Side-chain substitutions in a nanobody against a DUF4440 domain-containing protein

The surface that the nanobody covers on its target, a DUF4440 domain-containing protein, comprises one face of a helix, several neighboring strands and two loops. It mixes small and aromatic nonpolar side chains with glutamines and aspartates. All structures and binding changes described here are computed predictions, not experimental observations.

Target sequence: MTTPQDAIAARRKLTNKLIAAKDAARLRPFFDPRITLIAGDGSLLLGAEDVLAAFAGQFADKGFVAYVRTTEDITLDAEGARAAERGRWVGTWKDAAEQSGTYLATWKKVTGQWVIENELFVTLA

Starting nanobody sequence: QVQLVESGGGLVQPGGSLRLSCAASGFNFRVFTMNWVRQPPGKGLEWVSAIKINGINTYYADSVEGRFTIIRDNDKKMVYLQMTSLKTEDTAVYYCARVAPLANRFFGEDEEPEGQGTQVTVSS

Modelled complex:
């Protein structure tokens, strides 16, 4: 039996694969249209169009390899409709030092599928 | 096709002022951190300034802080560098450069700018 936590973690792993494949268009179904994202530098991105454009911009960097997000904890709300995720992330480039840090995310269930509602990244190294 | 076109450079005396412009096209300008970098004669790139996507958070190298002001106009897809109190040490080719905000860094001095740059010469 797949728990909501397992379903969310699997979708997080799928986003890692799409980022490694540099496929911004296929990331769209993982984001709520009104997603908010705070990038590791504090920049606020509002809406899926801007978030996808930022990923596409990152993928155009020839040295960029991947962001890998690793889920550490997922907690559901009382109604099972939203979830809080905590984790760590690592960003890699061919010719530059790695970056890493932590993230928080909120997910919501829309028509049977979990999508990312908010993300907050902080760069620690 | 990504284009960054710098202009506004020239010859100016020490203590003078110049305003550099950078016209951007071919990408979603408003979601990139924008930077000015410069290459003095015979030297590598030096980072000069950056402005975050909100147009408010600005950052400067110590050598230019208080003298240079970076500005962006997301509607016109322009970045500017207002330079005052120019010194001979400011002589360089100036480039604007973009960095995806997800990278959480400014433009690296080991990277290559995408534009042709604009020459600033500060000389008596």
């Amino acid at each position: 039996m797949t728990t909501p936590q397992d379903a969310i973690a699997a979708r997080r792993k799928l986003t890692n694969k799409l980022i490694a494949a540099k496929d911004a268009a296929r990331l769209r179904p993982f984001f709520d249209p009104r997603i908010t994202l705070i990038a590791g530098d504090g920049s606020l991105l509002l809406g899926a169009e801007d978030v996808l454009a930022a990923f596409a911009g990152q993928f155009a960097d020839k040295g960029f390899v991947a962001y890998v997000r690793t889920t550490e904890d997922i907690t559901l709300d009382a109604e099972g409709a939203r979830a809080a995720e905590r984790g760590r992330w690592v960003g890699t480039w061919k010719d530059a030092a790695e970056q890493s840090g932590t993230y928080l995310a909120t997910w919501k269930k829309v028509t049977g599928q979990w999508v990312i509602e908010n993300e907050l990244f902080v760069t620690l190294a | 096709q990504v284009q960054l076109v710098e202009s506004g450079g020239g010859l100016v005396q020490p203590g003078g002022s110049l305003r550099l412009s950078c016209a951007a096209s071919g990408f979603n300008f408003r979601v990139f951190t924008m930077n000015w970098v410069r290459q003095p004669p015979g030297k590598g790139l030096e980072w000069v300034s950056a402005i975050k996507i909100n147009g408010i958070n600005t950052y400067y190298a110590d050598s230019v802080e208080g003298r240079f002001t970076i500005i962006r106009d997301n509607d016109k897809k322009m970045v500017y560098l207002q330079m005052t109190s120019l010194k001979t040490e400011d002589t360089a080719v100036y480039y604007c450069a973009r960095v995806a905000p997800l990278a959480n860094r400014f433009f690296g001095e080991d990277e290559e700018p995408e534009g042709q740059g604009t020459q600033v010469t500060v000389s008596s």

Numbering is sequential along each chain and follows no antibody scheme. In the starting model, binder residues 28–32 lie along the helix, where R30 forms a salt bridge with target D50. Binder K52 pairs with target D41, and binder I53 rests on target S43. The third hypervariable loop (CDR3) supplies residues 100–105 and places L102 against target A54, F55 and Y67.

All substitutions are in the binder. Each candidate is built from, and compared with, the best design so far, called the reference.

Candidate 1. The predicted effect of F32L+L102T on affinity is strongly detrimental. In the reference, F32 covers target G57, while L102 contacts target A54, F55 and Y67 and makes a backbone hydrogen bond to the last. The candidate cannot be placed reliably, so its contacts are unknown. Both substitutions remove nonpolar surface, a plausible cause, but their effects cannot be separated.

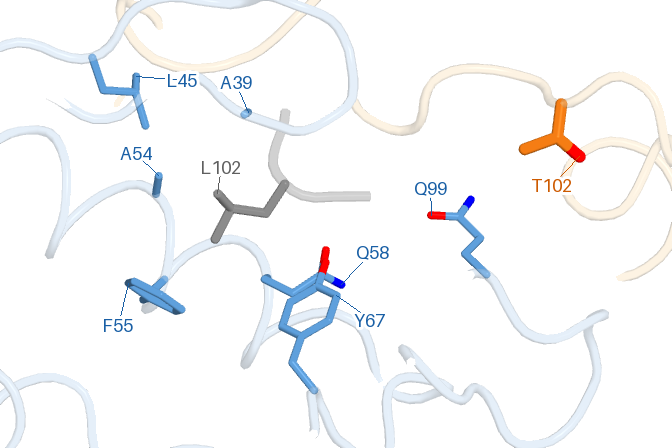
L102T is overlaid on the reference pose near target A54, F55 and Y67, with the old side chain gray, the new one orange and target residues blue. The close-ups each come from a single predicted structure, whose polar contacts are dashed; the discussion ignores those that don't recur across predictions.

Candidate 2. The computed outcome of N28T for engagement of the target is an improvement. Both asparagine and threonine rest on target A53, so the contacts alone do not explain the gain. Threonine's methyl group may suit this small nonpolar patch better than an amide does. N28T is carried forward.

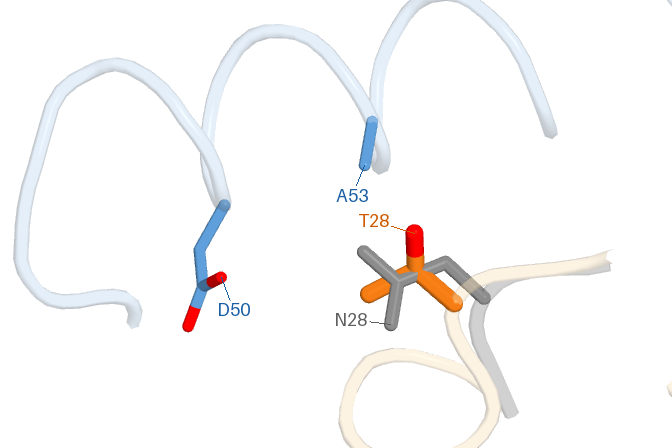
N28T is shown beside target D50 and A53.

Candidate 3. With A103S+N104D included, the binder is expected to outbind the reference. S103 lies against target W93 but lacks alanine's backbone hydrogen bonds to target Q58 and Q99. D104 still touches target D41 and T123, exchanging asparagine's hydrogen bonds to them for a backbone bond to target Q99. Binder R105 also reaches target Q99 and loses its salt bridge with target D61. These mixed changes offer no clear explanation, and neither substitution can be credited alone. Both enter the reference.

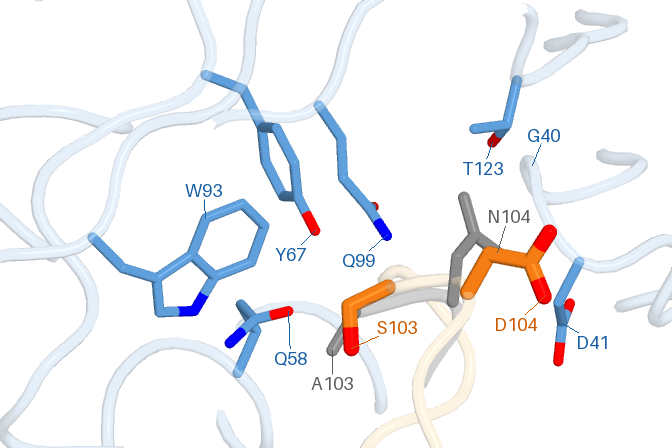
A103S+N104D is shown with target D41, Q58, W93, Q99 and T123.

Candidate 4. In the model, the P101R+S103L mutant looks like a large step backward. Position 101 leaves target A54 for target W93, and L103 extends from that tryptophan to target Y67 and W89. Binder A100 shifts from target Q58 to G57, while D104 and R105 lose contact with target T123 and Q99, respectively. The two larger side chains appear to displace much of the loop.

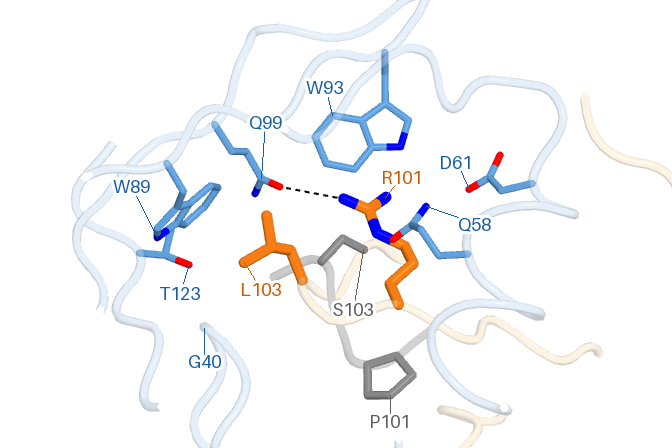
P101R+S103L is shown near target Q58, W89 and W93.

Candidate 5. The predicted binding outcome for D104H, relative to the reference, is essentially neutral. Histidine stays against target D41 but gives up the contact with target T123 and the backbone bond to target Q99. Binder R105 also leaves that glutamine, while S103 gains a backbone bond to target Q58. A negative charge therefore seems unnecessary at position 104. The reference keeps D104.

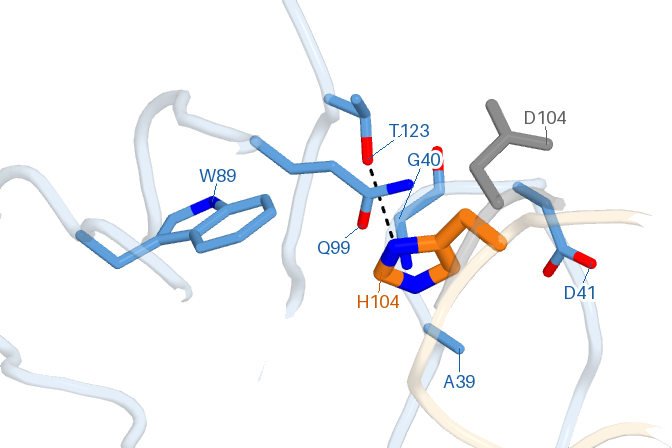
D104H is shown with target G40, D41, Q99 and T123.

Candidate 6. The modelled effect of A100L on affinity is highly unfavorable. Leucine retains alanine's contact with target Q58 and reaches target D61, but F32 lifts off target G57 and R105 off target Q99. Binder K52 trades packing against target D41 for a hydrogen bond to its backbone. Extra bulk here probably disturbs the seating of the neighboring loops.

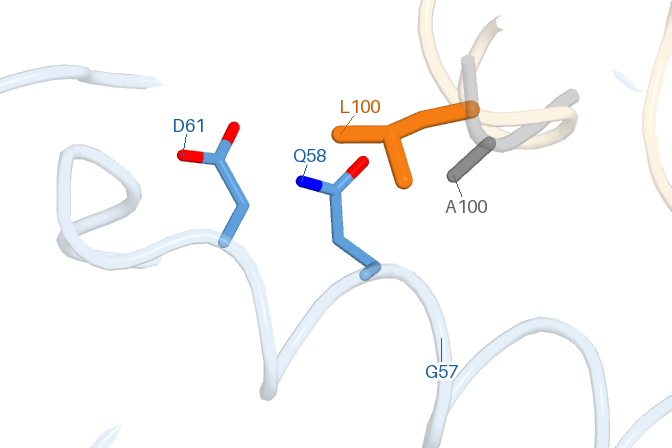
A100L is shown beside target G57, Q58 and D61.

Candidate 7. For target engagement, P101W gives a large predicted loss. Proline touches target A54, whereas tryptophan also spreads over target L37, A39 and L45. Binder L102 moves from target A54 to Q58, S103 gains hydrogen bonds to that glutamine, and R105 loses target W93 and Q99. The added nonpolar contact seemingly cannot repay the loss of proline's backbone constraint and the rearrangement around it.

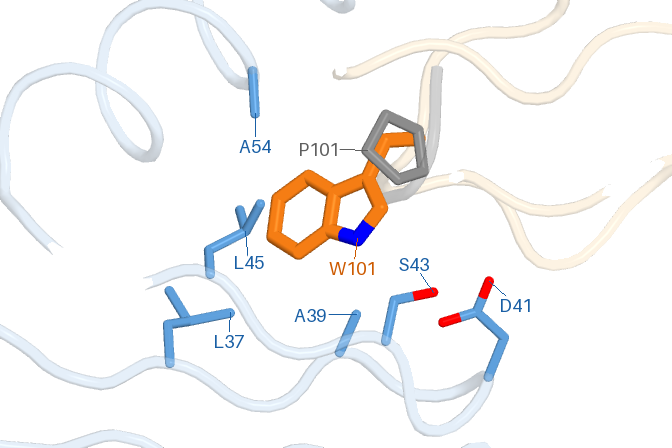
P101W is shown among target L37, A39, L45 and A54.

Candidate 8. As long as it carries T28N, the binder is predicted to underperform the reference. The restored asparagine keeps the contact with target A53 and adds a hydrogen bond to target D50. However, V31 loses target A54, and K52 exchanges its salt bridge with target D41 for a bond to that residue's backbone. The result agrees with candidate 2, and suggests that the new hydrogen bonds are worth less than what they replace.

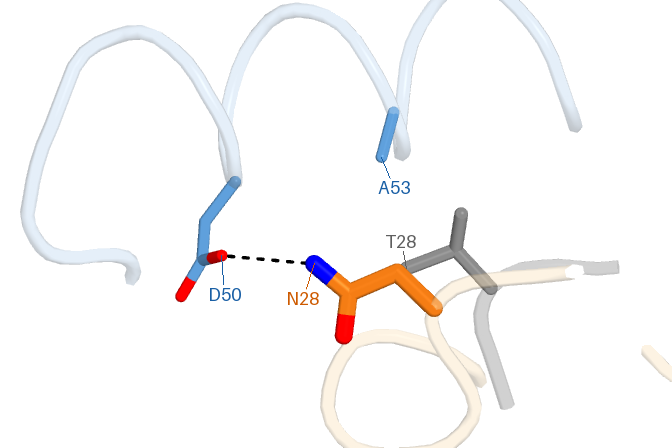
T28N is shown beside target D50 and A53.

Candidate 9. The L102I mutant looks like a step backward in predicted binding. Isoleucine preserves the contacts with target A54, F55 and Y67, including the backbone bond, and adds target Q58. Binder P101 gains target S43, and S103 gains backbone bonds to target Q58 and Q99. The contacts do not account for the loss, although branching next to the backbone may fit this site less comfortably.

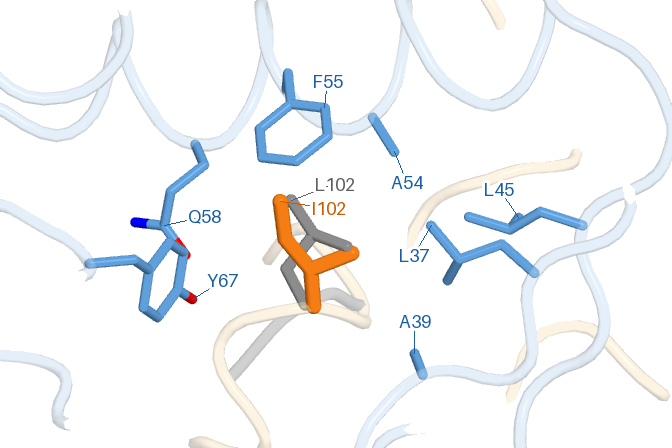
L102I is shown with target A54, F55, Q58 and Y67.

Candidate 10. Compared with the reference, the computed binding outcome for A100P is a gain. Proline keeps the contact with target Q58 and adds target G57. Binder S103 gains a backbone bond to target Q99, and D104 hydrogen-bonds to target T123, though it nears the like charge of target D41. Binder R105 releases target W93 and Q99. The compact ring may hold CDR3 in a suitable shape without leucine's reach. A100P is carried forward.

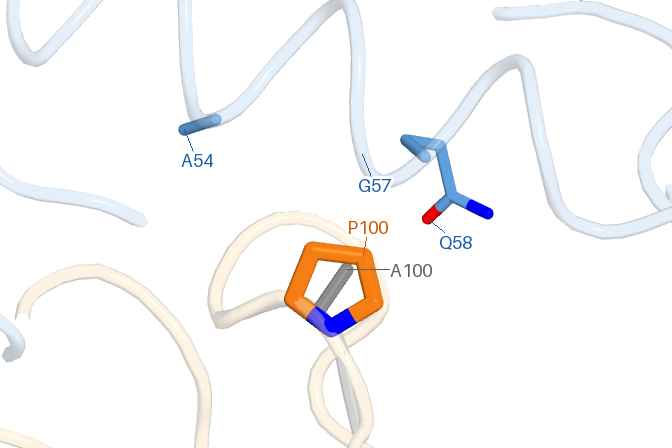
A100P is shown beside target A54, G57 and Q58.

Candidate 11. The expected effect of S103A on affinity is beneficial. Both residues make backbone hydrogen bonds to target Q58, Y67 and Q99, so the contacts leave the gain unexplained. A hydroxyl may be costly to strip of water beside the aromatic rings here. This reversion hints that N104D drove the gain in candidate 3, although the background now differs. A103 returns to the reference.

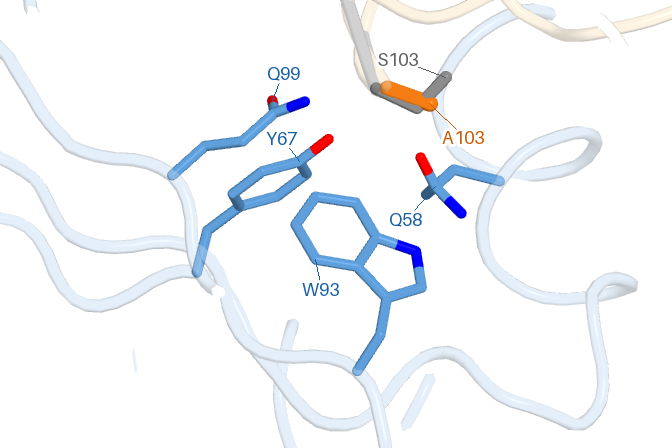
S103A is shown with target Q58, Y67, W93 and Q99.

Candidate 12. The modelled outcome of A103G for engagement of the target is a loss. Glycine keeps the backbone bond to target Y67 but not those to target Q58 and Q99. Binder D104 loses its hydrogen bond to target T123, while R105 gains contact with target W93. Removing the methyl group probably loosens a backbone that must be well positioned to bond.

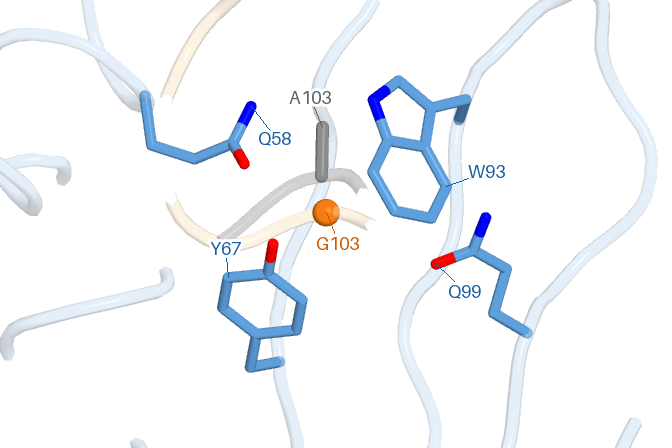
A103G is shown with target Q58, Y67, W93 and Q99.

Candidate 13. With L102I placed in the updated background, the binder is expected to fall short of the reference. Isoleucine again retains leucine's contacts and adds target Q58, while D104 gains target G40 and R105 gains target W93. The same outcome in two backgrounds suggests a preference for leucine's shape that the contacts do not capture.

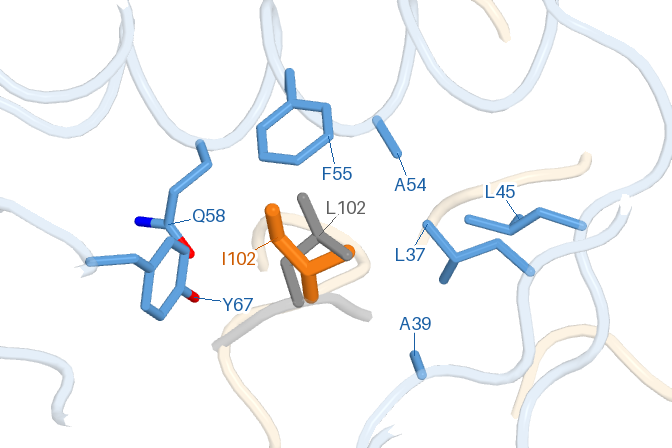
L102I is shown among target L45, A54, F55, Q58 and Y67.

Candidate 14. The K52S+P101N mutant looks like a major setback in the model. Serine cannot form lysine's salt bridge and only grazes target D41 and S43. N101 replaces proline's packing against target S43 and L45 with a hydrogen bond to the former. Binder I53 gains target L45, and D104 loses its packing against target T123. The missing charge pair, the missing ring or both could be responsible.

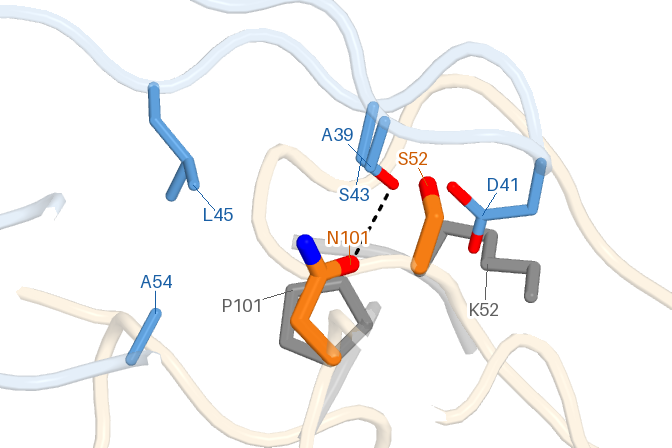
K52S+P101N is shown near target D41, S43 and L45.

Candidate 15. Against the reference, the predicted binding outcome for A103W is a loss. Tryptophan lies against target W93 and Q99, but alanine's backbone bonds to target Q58, Y67 and Q99 disappear, as does the salt bridge from R105 to target D61. Binder R30 gains packing against target D50, and D104 escapes the like charge of target D41. These compensations apparently do not offset the lost polar bonds.

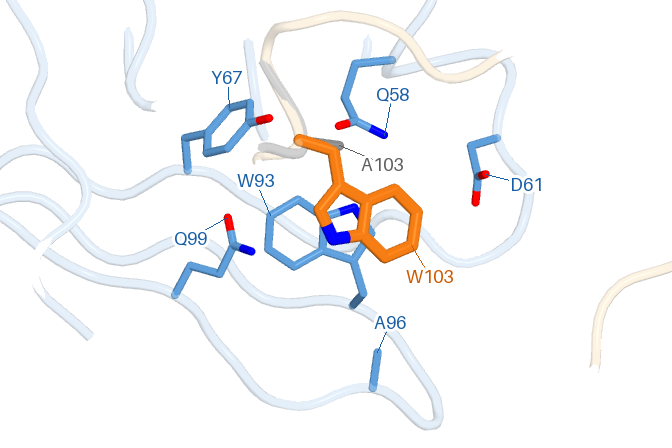
A103W is shown with target Q58, D61, Y67, W93 and Q99.

Candidate 16. The computed effect of P101R on affinity is severely detrimental. Proline rests on target S43 and L45, whereas the arginine variant yields no dependable pose from which to read contacts. Unlike candidate 4, this one isolates the substitution. A long, flexible, charged side chain is probably a poor replacement for a ring that shapes the loop.

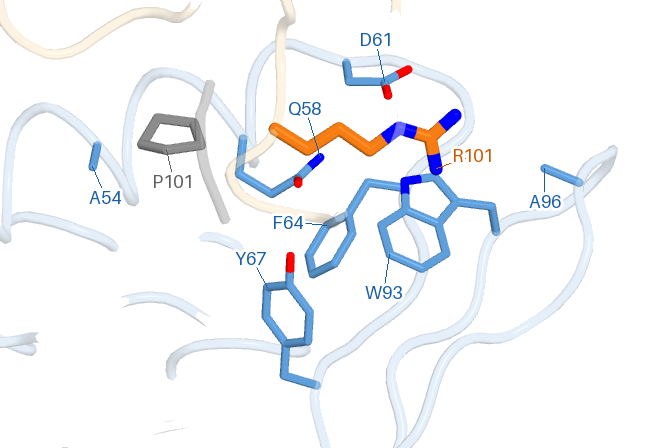
P101R is overlaid on the reference pose near target A54, Q58, D61, Y67 and W93.

Candidate 17. For engagement of the target, the expected outcome of D104G is a large loss. Aspartate contacts target D41 and T123, hydrogen-bonds to the latter and makes a backbone bond to target Q99. Glycine removes the charge repulsion but scarcely reaches target D41 or Q99. Because histidine is tolerated in candidate 5 with only the target D41 contact, the likely problem is lost side-chain volume or added flexibility.

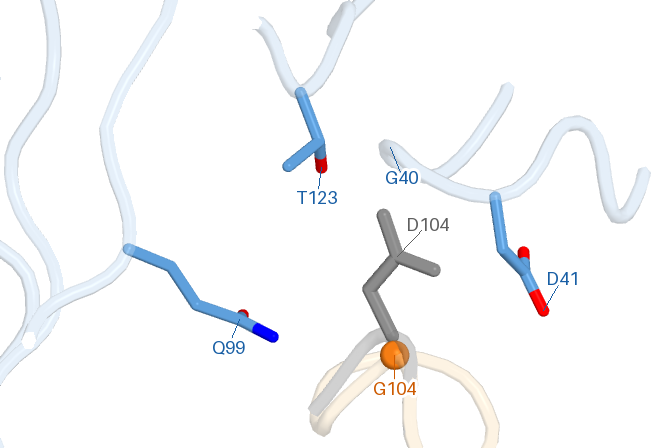
D104G is shown with target G40, D41, Q99 and T123.

Candidate 18. With I53W+A103L included, the binder is predicted to fall far below the reference. W53 keeps the contact with target S43 and adds packing against target L44 and a hydrogen bond to its backbone. L103 touches target W93 but loses the backbone bonds to target Q58, Y67 and Q99. Binder P100 shifts from target G57 to D61, P101 gains target A54, V31 loses target L45, and D104 moves clear of the charge on target D41. The lost bonds recall A103W, but I53W may share responsibility.

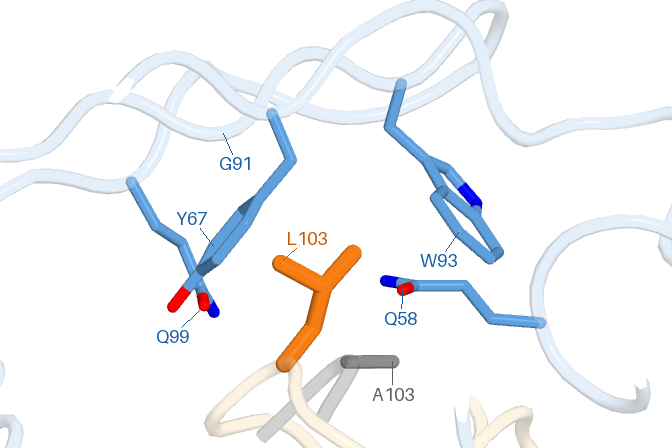
A103L is shown with target Q58, Y67, W93 and Q99.

The best design overall is candidate 11, which differs from the start by N28T+A100P+N104D. Its predicted binding is far better than that of the starting nanobody, and its interface is modelled with confidence.

Final nanobody sequence: QVQLVESGGGLVQPGGSLRLSCAASGFTFRVFTMNWVRQPPGKGLEWVSAIKINGINTYYADSVEGRFTIIRDNDKKMVYLQMTSLKTEDTAVYYCARVPPLADRFFGEDEEPEGQGTQVTVSS

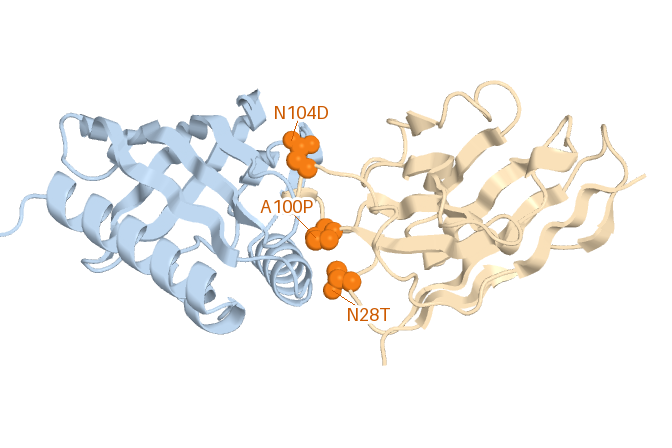
The whole final complex is shown with the target pale blue, the binder pale orange and the side chains of N28T+A100P+N104D as orange spheres.

Against this target, the predictions favor a compact, constrained CDR3 at the center of the interface. They prefer proline at binder position 100 against target G57 and Q58, proline at 101 against target S43 and L45, and leucine over isoleucine at 102 against target A54, F55 and Y67. Position 103 does best with alanine, which lets the backbone bond to target Q58, Y67 and Q99. Position 104 appears to need a side chain against target D41, with aspartate and histidine faring similarly.

Outside CDR3, threonine is favored over asparagine at position 28, beside target A53. The best model also retains V31 and F32 on the helix and salt bridges from R30, K52 and R105 to target D50, D41 and D61, although no candidate changes any of these alone. The predictions disfavor bulky residues at 100, 101 and 103, glycine at 103 and 104, and extra contacts gained at the expense of the loop's fit.